# Mutational analysis of a minibinder against an LCCL domain-containing protein

The target is an LCCL domain-containing protein from Rhodobacterales.

Target sequence: MQQTTKSWLATGLCLGVLSIATSGDALASDLPDCPIQFAARGDAEPFSTEPFDCHCTAEARNLRGGYAYGSGPYDGISNICMVALHAGATGKDGGDVHVIPGPGLESYTGTLANGVFSADWEWPSQFGAFDVVPYPGN

Starting binder sequence: MLEIIEKEIKELVEKSGKKVEIQAKIAKDNKHIVFLIRGKRNEETTKYLEELSPEIEKLLEKYENVGSLPTVVPLGEDVVLIVQVEVLN

Predicted starting complex, target first:
């Protein structure tokens, strides 16, 4: 009872009660890893406009094919965590981000930002576009 | 040699005889090429694109400084294999 999932405000009772342990965001992220590319965010409708939150690592940014296309918004084939660095949502070591889907563009212009070159992309978007900002819950 | 890789991957897909379209674009930075290989979203096409992914990676193994990321994704009534290939110059 005291241990129900209402742990948020529980008057603490036993610390062990928050069950979960404490998932300290400062020590580790409890957000899921970002999809490598925005287009690969799931089998759900490709038309979802719901923002989502995820965690980027330097490894995810550096996987083969880690490219960003555009300079805000970015084309949907872009690597989310490369976009996160390019847009300034994270530093080089990654971090938690908030991903915001938007309508695709007919073309994108790349630029150099935050040490990352993003590319021009002249195909009309087939997977929508997106922006990335810092996750607000840290 | 992005143009050579473009030709090799297009030939691999065209030899299959499958009803898919392939488009490729060499990025202006001349450091990578992107392929979109698209067909109708049905079981046969999806399985083909999933099997094609490792074939493309195997084809690229002869290039020591090439990396690739093949990803099969749904797109409405279509299914698409996205392949991003980086060549170090």
């Amino acid at each position: 009872m005291q241990q129900t999932t209402k742990s948020w405000l529980a008057t603490g009772l036993c610390l062990g009660v928050l069950s979960i342990a404490t998932s300290g965001d400062a020590l580790a992220s409890d957000l899921p890893d970002c999809p490598i590319q925005f287009a690969a965010r799931g089998d759900a409708e490709p038309f979802s406009t719901e923002p989502f939150d995820c965690h980027c690592t330097a490894e995810a940014r550096n996987l083969r094919g880690g490219y960003a296309y555009g300079s805000g918004p970015y084309d949907g084939i872009s690597n989310i965590c490369m976009v996160a660095l390019h847009a300034g949502a994270t530093g080089k070591d990654g971090g938690d981000v908030h991903v915001i889907p938007g309508p695709g563009l007919e073309s994108y212009t790349g630029t150099l930002a935050n040490g990352v070159f993003s590319a021009d992309w002249e195909w009309p978007s087939q997977f929508g576009a997106f922006d990335v900002v810092p996750y607000p819950g840290n | 040699m992005l143009e050579i890789i473009e030709k090799e991957i297009k030939e691999l897909v065209e030899k299959s005889g499958k009803k898919v379209e392939i488009q490729a674009k060499i990025a202006k930075d001349n450091k990578h090429i992107v392929f979109l290989i698209r067909g109708k979203r049905n079981e046969e096409t999806t399985k083909y694109l999933e099997e094609l992914s490792p074939e493309i990676e195997k084809l690229l193994e002869k290039y020591e400084n090439v990396g690739s990321l093949p990803t099969v994704v749904p797109l409405g009534e279509d299914v698409v294999l996205i392949v991003q290939v980086e060549v170090l110059n």

All structures and binding outcomes described here are computed predictions, and none has been measured in an assay.

## A24M and K25W

A24M and K25W, both in binder strand 1, give a far poorer predicted binder than the starting design, which serves as the baseline. Binder K25 originally lies against target W121 and W123 and forms a salt bridge with target E122, while A24 only grazes target W123. Tryptophan cannot supply that charge, but the variant has no reliable modelled placement, so the cause is unresolved.

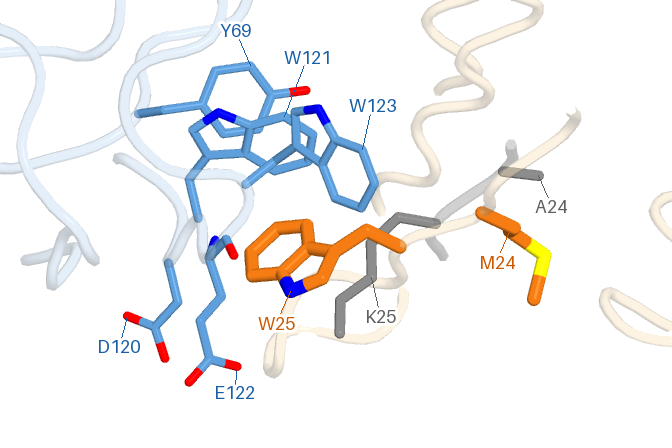
K25W and A24M near target W121, E122 and W123, with old side chains in gray, new ones in orange and target residues in blue. The close-ups each come from a single predicted structure, whose polar contacts are dashed; only those that persist from model to model count as bonds in the text.

## K25H and V34I

In models of the complex, the K25H and V34I variant binds far less favorably than the baseline. Both original residues rest on target W121, with V34 reaching it from strand 2. No dependable complex emerges. The shorter, mostly neutral histidine or the bulkier isoleucine could each disturb the fit against this tryptophan.

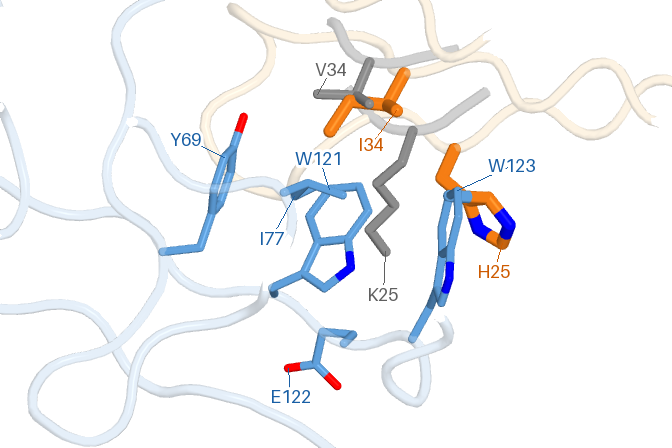
V34I and K25H beside target I77, W121, E122 and W123.

## V66I and E86V

The predicted result of V66I in strand 3 and E86V in strand 4 is an improvement, and this variant becomes the baseline. Binder position 66, previously without a stable contact, gains a backbone hydrogen bond to target R64. Position 86 trades its packing and hydrogen bond with target Y67 for packing on target G65. A compact nonpolar group may suit this glycine-containing loop, although neither mutation is tested alone.

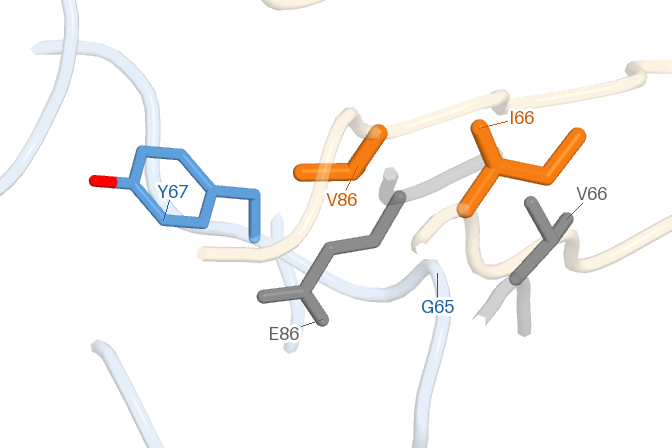
E86V and V66I with target G65 and Y67.

## K25P and S68N

With K25P and S68N in place, the binder is predicted to fall far below the baseline. Binder K25 lies against target W121 and W123, whereas S68 in strand 3 only brushes target R64 and G65. The variant cannot be placed with confidence. Proline lacks both lysine's reach and a backbone NH, so it may disrupt strand 1 as well as the contact.

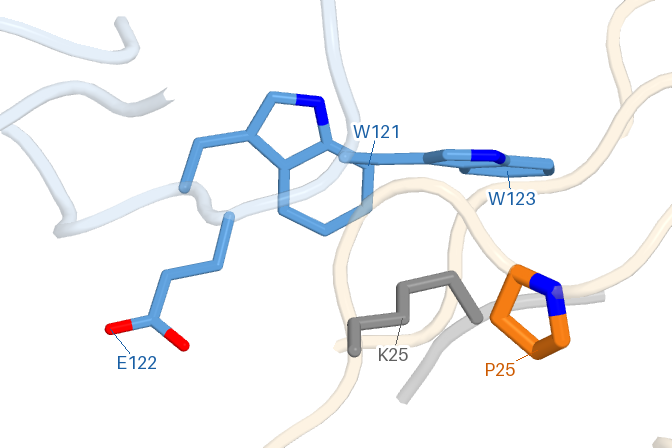
K25P overlaid on the earlier design's pose, near target W121, E122 and W123.

## R38F and I66V

R38F with the reversion I66V is expected to bind far more loosely than the baseline. Binder R38 in strand 2 hydrogen bonds to target Q126, which a phenylalanine side chain cannot do. The reversion alters the residue whose backbone bonds to target R64. Either change could matter, and no trustworthy structure is available to distinguish them.

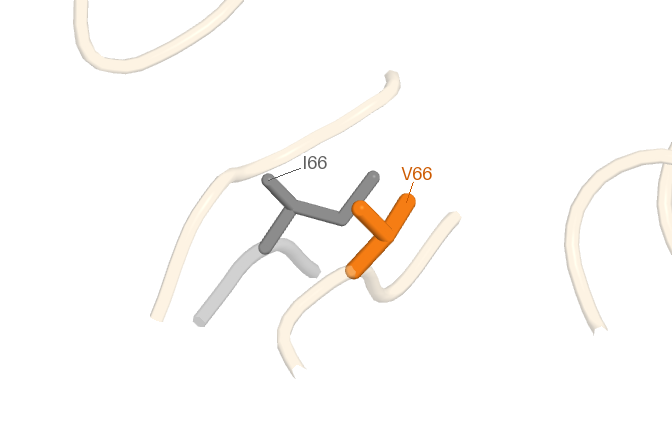
I66V, with no target residue close enough to be drawn.

## K25T and R38L

K25T and R38L yield a much poorer predicted binder than the baseline. Neither shorter side chain keeps a stable contact, so position 25 leaves target W121 and W123 and position 38 leaves target Q126. Binder Q23 and V34 also lose their packing on target W123. This suggests that side-chain reach helps hold the sheet against the tryptophan loop.

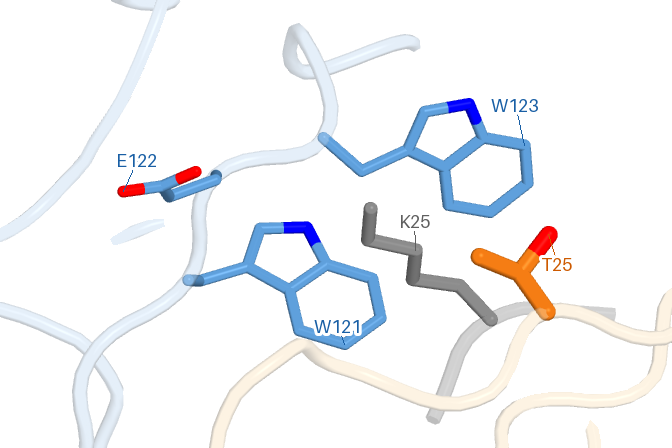
K25T beside target W121, E122 and W123.

## A24L and V86A

The modelled A24L and V86A variant binds less favorably than the baseline. Binder position 24 remains at the margin of target W123 despite its larger side chain. Alanine at 86 scarcely reaches target G65, where valine packs, and binder Q84 exchanges its hydrogen bond to target Q37 for others. Reduced packing at 86 is a plausible contributor.

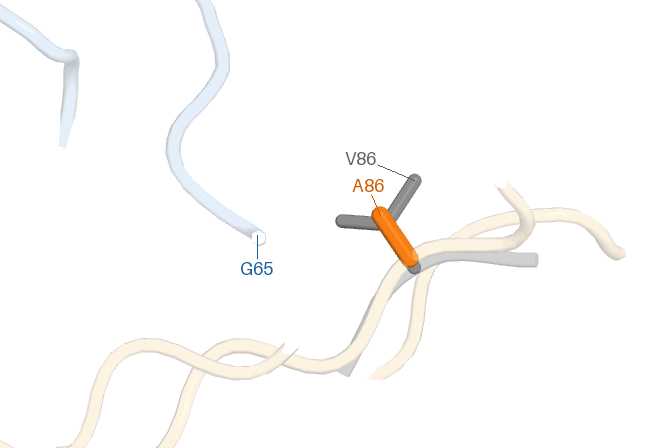
V86A next to target G65.

## P74N and I82Y

The predicted result of P74N and I82Y is a large decline from the baseline. Binder I82 in strand 4 sits against target I77 and F127, while P74 in strand 3 only skims target D43. Tyrosine may be too large or polar for that hydrophobic patch, but the variant's placement is too uncertain to confirm this.

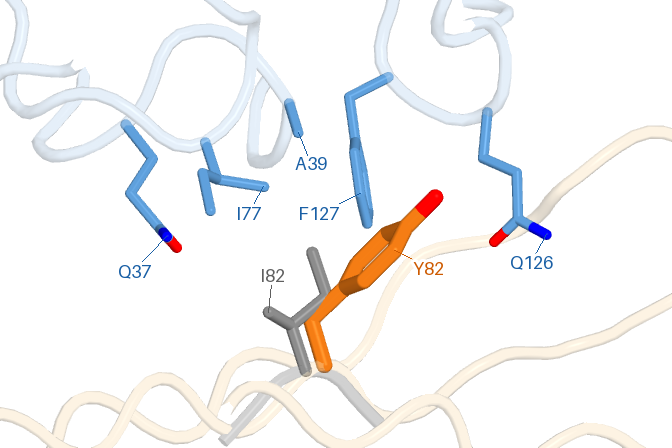
I82Y among target Q37, A39, I77, Q126 and F127.

## H32R and V73I

With H32R and V73I in place, the binder is predicted to underperform the baseline by a wide margin. Binder H32 in strand 2 rests on target Y67, and V73 in strand 3 fits against target A40 and F127. Both replacements are longer and might crowd these sites, though no reliable complex is obtained.

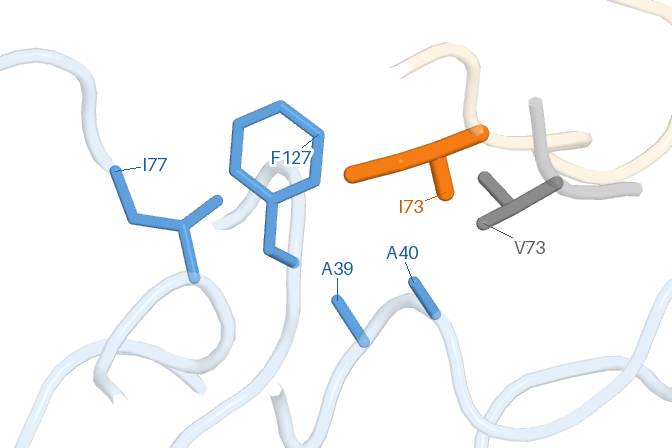
V73I near target A39, A40, I77 and F127.

## A24I and G67L

A24I with G67L is expected to bind much more loosely than the baseline. Neither larger residue makes more than a glancing contact, I24 with target W123 and L67, in strand 3, with target G65 and Y67. Meanwhile, binder I82 and V86 lose their packing on target I77 and G65, respectively. The added bulk may unsettle neighboring contacts without supplying replacements.

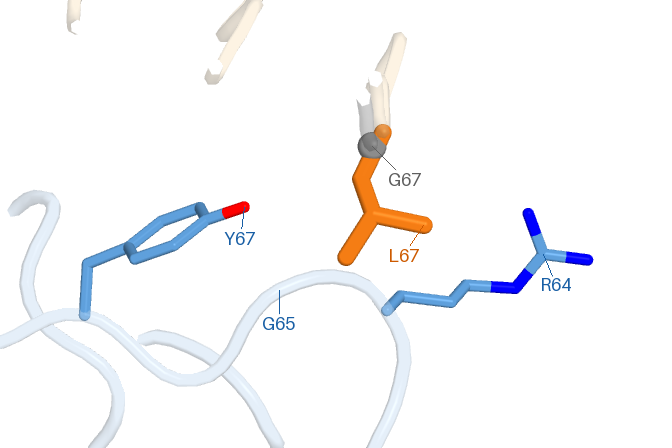
G67L beside target R64, G65 and Y67.

## L69I and P74A

L69I and P74A, both in strand 3, give a poorer predicted binder than the baseline. Binder position 69 keeps target G65 but moves from target Q37 to R64, while position 74 stays peripheral to target D43. Binder I82 also loses its packing on target I77. Isoleucine branches closer to the backbone than leucine and may fit this site less well.

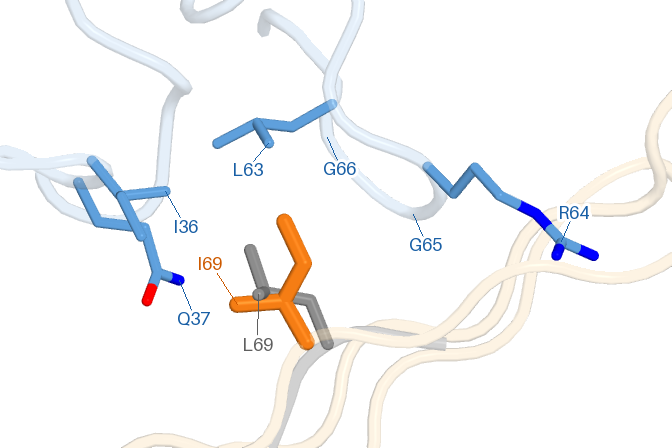
L69I among target I36, Q37, R64 and G65.

## A27I and V86W

In the modelled complex, the A27I and V86W variant binds far less favorably than the baseline. Binder loop position 27 retains its contact with target W121, and the tryptophan at 86 lies on target R64 and G66 instead of G65. Binder K25, K28 and V34 lose packing on target W121, E122 and I77, respectively, suggesting that the larger residues disturb the wider fit.

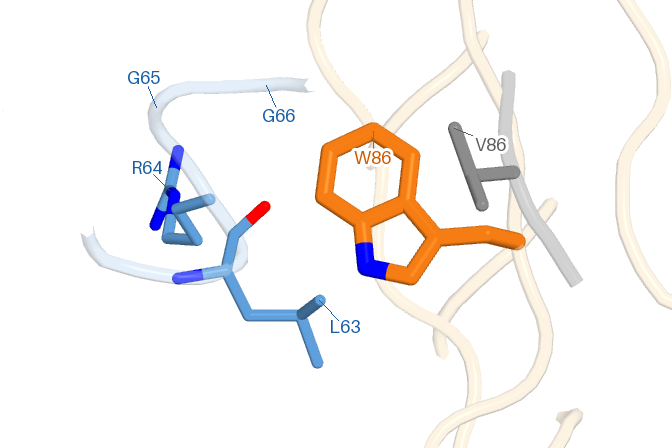
V86W with target L63, R64, G65 and G66.

## S68V and L69N

The predicted result of S68V and L69N is a decline from the baseline. Binder position 68 loses its faint contact with target R64 and G65. Asparagine at 69 packs against and hydrogen bonds to target R64, but gives up leucine's packing on target Q37 and G65. Binder Q84 also loses its bond to target Q37, and the new polar contacts apparently do not compensate.

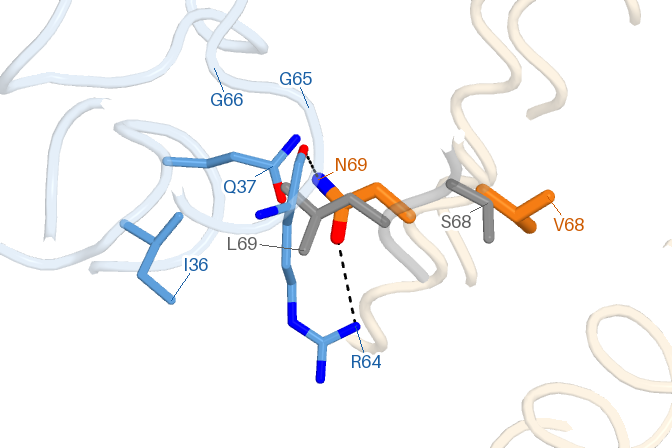
L69N and S68V near target I36, Q37, R64 and G65.

## Q23I and V86R

With Q23I and V86R in place, the binder is predicted to roughly match the baseline, and neither mutation is kept. Isoleucine at 23, in strand 1, preserves packing on target W123. Arginine at 86 keeps target G65 and adds packing on target Y67 and a hydrogen bond to the target G66 backbone. These extra contacts bring no evident net gain, perhaps because ordering a flexible, charged side chain has a cost.

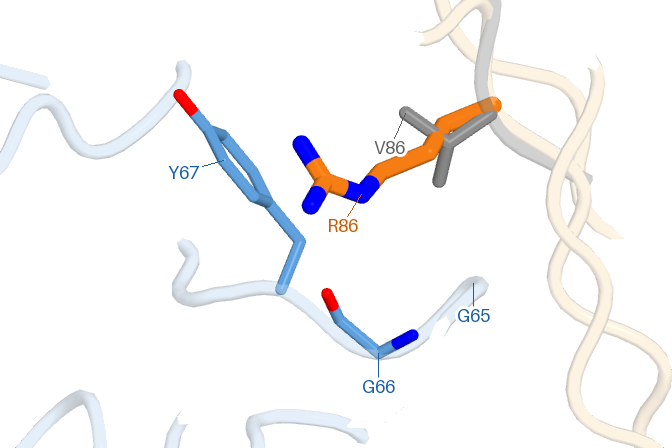
V86R beside target G65, G66 and Y67.

## A27S and L75H

A27S with L75H is expected to bind far more tightly than the baseline and replaces it, carrying V66I and E86V forward. Serine at 27 still rests on target W121. Histidine at 75, in strand 3, keeps leucine's packing on target P46 and F127, loses target F47, and hydrogen bonds to the target Q126 backbone. Binder H32 also gains a hydrogen bond to target Y69 and packing on target A119. A ring that can both pack and hydrogen bond may suit position 75, but the gain belongs to the pair.

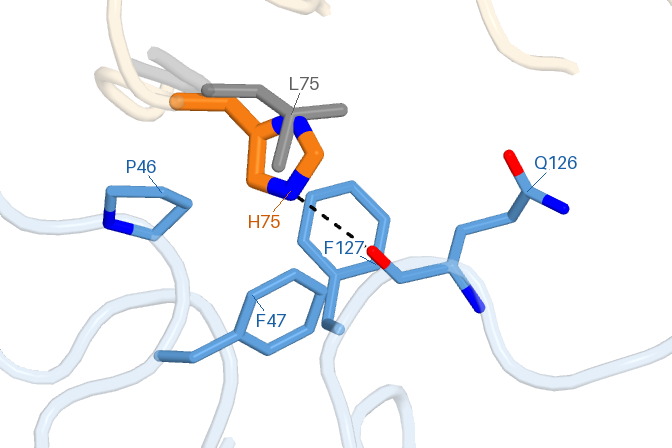
L75H among target P46, F47, Q126 and F127.

## L36H and R38K

L36H and R38K, both in strand 2, give a binder predicted to be on par with the new baseline, which is retained. Histidine at 36 preserves packing on target W123, Q126 and F127 and adds a hydrogen bond to that glutamine. Lysine at 38 loses arginine's bond to the same residue, so the two changes may offset each other.

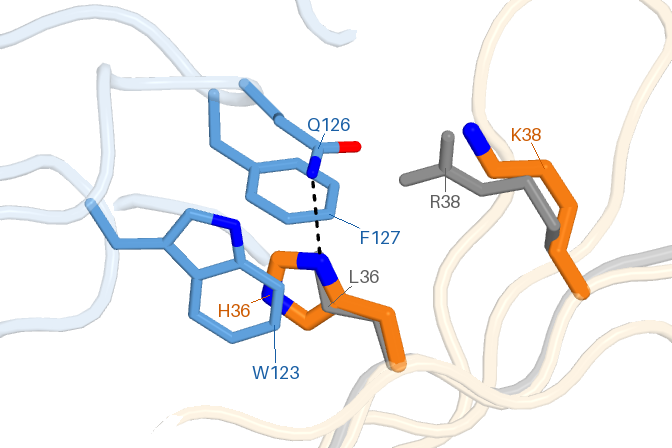
L36H and R38K with target W123, Q126 and F127.

## L69E and P74T

The modelled L69E and P74T variant binds far less favorably than the baseline. Glutamate at 69 forms a salt bridge with target R64 but abandons leucine's packing on target I36, Q37 and G65. Binder position 74 remains marginal, and H75 loses its packing on target P46. The charge pair appears to be a poor substitute for the lost packing.

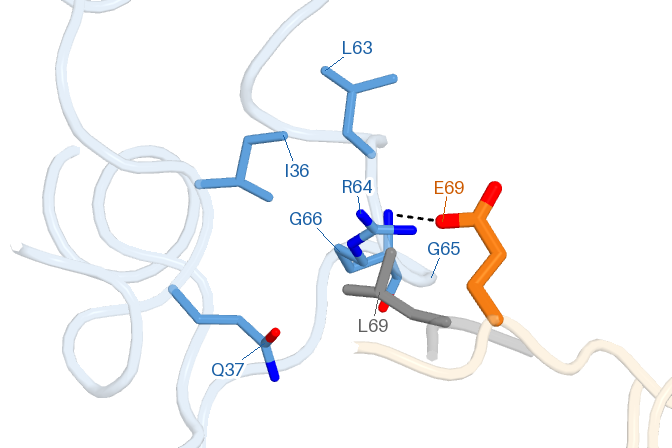
L69E near target I36, Q37, R64 and G65.

## H32N and Q84K

The predicted result of H32N and Q84K is a step down from the baseline. Asparagine at 32 keeps the contacts with target Y67 and Y69 but not A119. Lysine at 84, in strand 4, still bonds to target Q37, and adds packing on target Y69 and a bond to the target I77 backbone. Binder L69 no longer packs on target Q37. These mixed changes do not clearly explain the outcome.

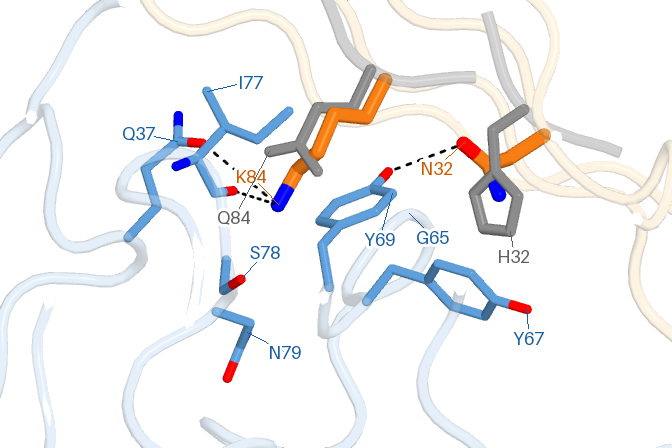
Q84K and H32N among target Q37, Y67, Y69 and I77.

## V34F and L36R

With V34F and L36R in place, the binder is predicted to fall well short of the baseline, a large loss accompanied by a shift in position. Phenylalanine at 34 keeps target W121 and W123 but loses I77. Arginine at 36 stays on target W123 and bonds to the target P124 backbone, while leaving target Q126 and F127. Binder H32, I66 and L69 also lose contacts, suggesting that bulk on strand 2 displaces the sheet.

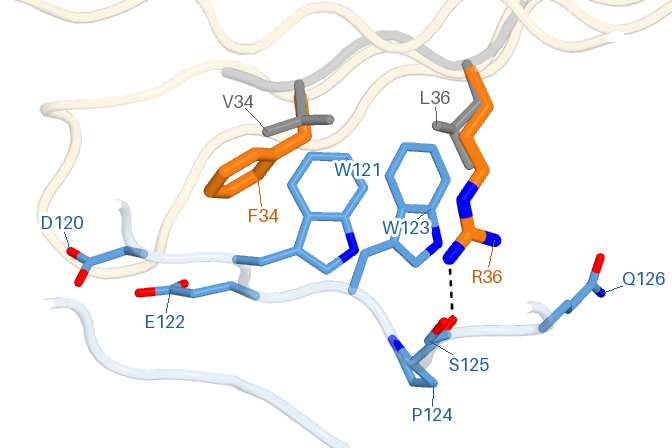
V34F and L36R near target W121, W123, P124 and Q126, with the old binder overlaid on the new pose.

## Final design

The best design carries A27S, V66I, L75H and E86V. It is predicted to bind far better than the starting design, and its interface is modelled with confidence.

Final binder sequence: MLEIIEKEIKELVEKSGKKVEIQAKISKDNKHIVFLIRGKRNEETTKYLEELSPEIEKLLEKYENIGSLPTVVPHGEDVVLIVQVVVLN

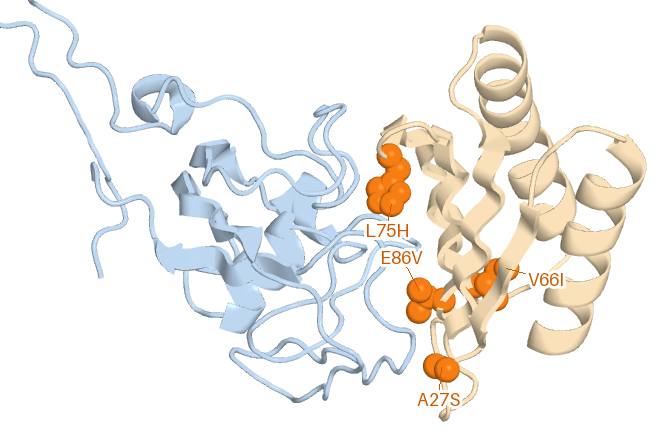
The whole final complex, with the target in pale blue, the binder in pale orange and side chains that differ from the start as orange spheres.

## What the target favors in a binder

The predictions favor a sheet that lays moderately sized side chains against the target's loops. Because mutations come in pairs, preferences at single positions are inferences.

Nonpolar binder residues V34, L36, V73, V80 and I82 cover the patch formed by target I77, W121, W123 and F127. Binder K25 lies along both tryptophans, and every variant replacing it fares far worse. Leucine is favored at binder position 69, against target I36, Q37 and G65. Position 86 appears to need a side chain that packs on target G65, as valine and arginine do.

Around this packing, the models favor histidines at binder positions 32 and 75, which pack while hydrogen bonding to target Y69 and the target Q126 backbone, respectively. They also favor a hydrogen bond to target Q126 from binder R38, or possibly H36. Binder T71 and Q84 supply polar partners for target Q37, and K28 pairs with target E122.

The predictions argue against added bulk at binder positions 24, 34, 67, 73 and 82, against alanine or tryptophan at 86, and against nonpolar residues at 38. They also disfavor trading the packing of binder L69 for a hydrogen bond or salt bridge to target R64.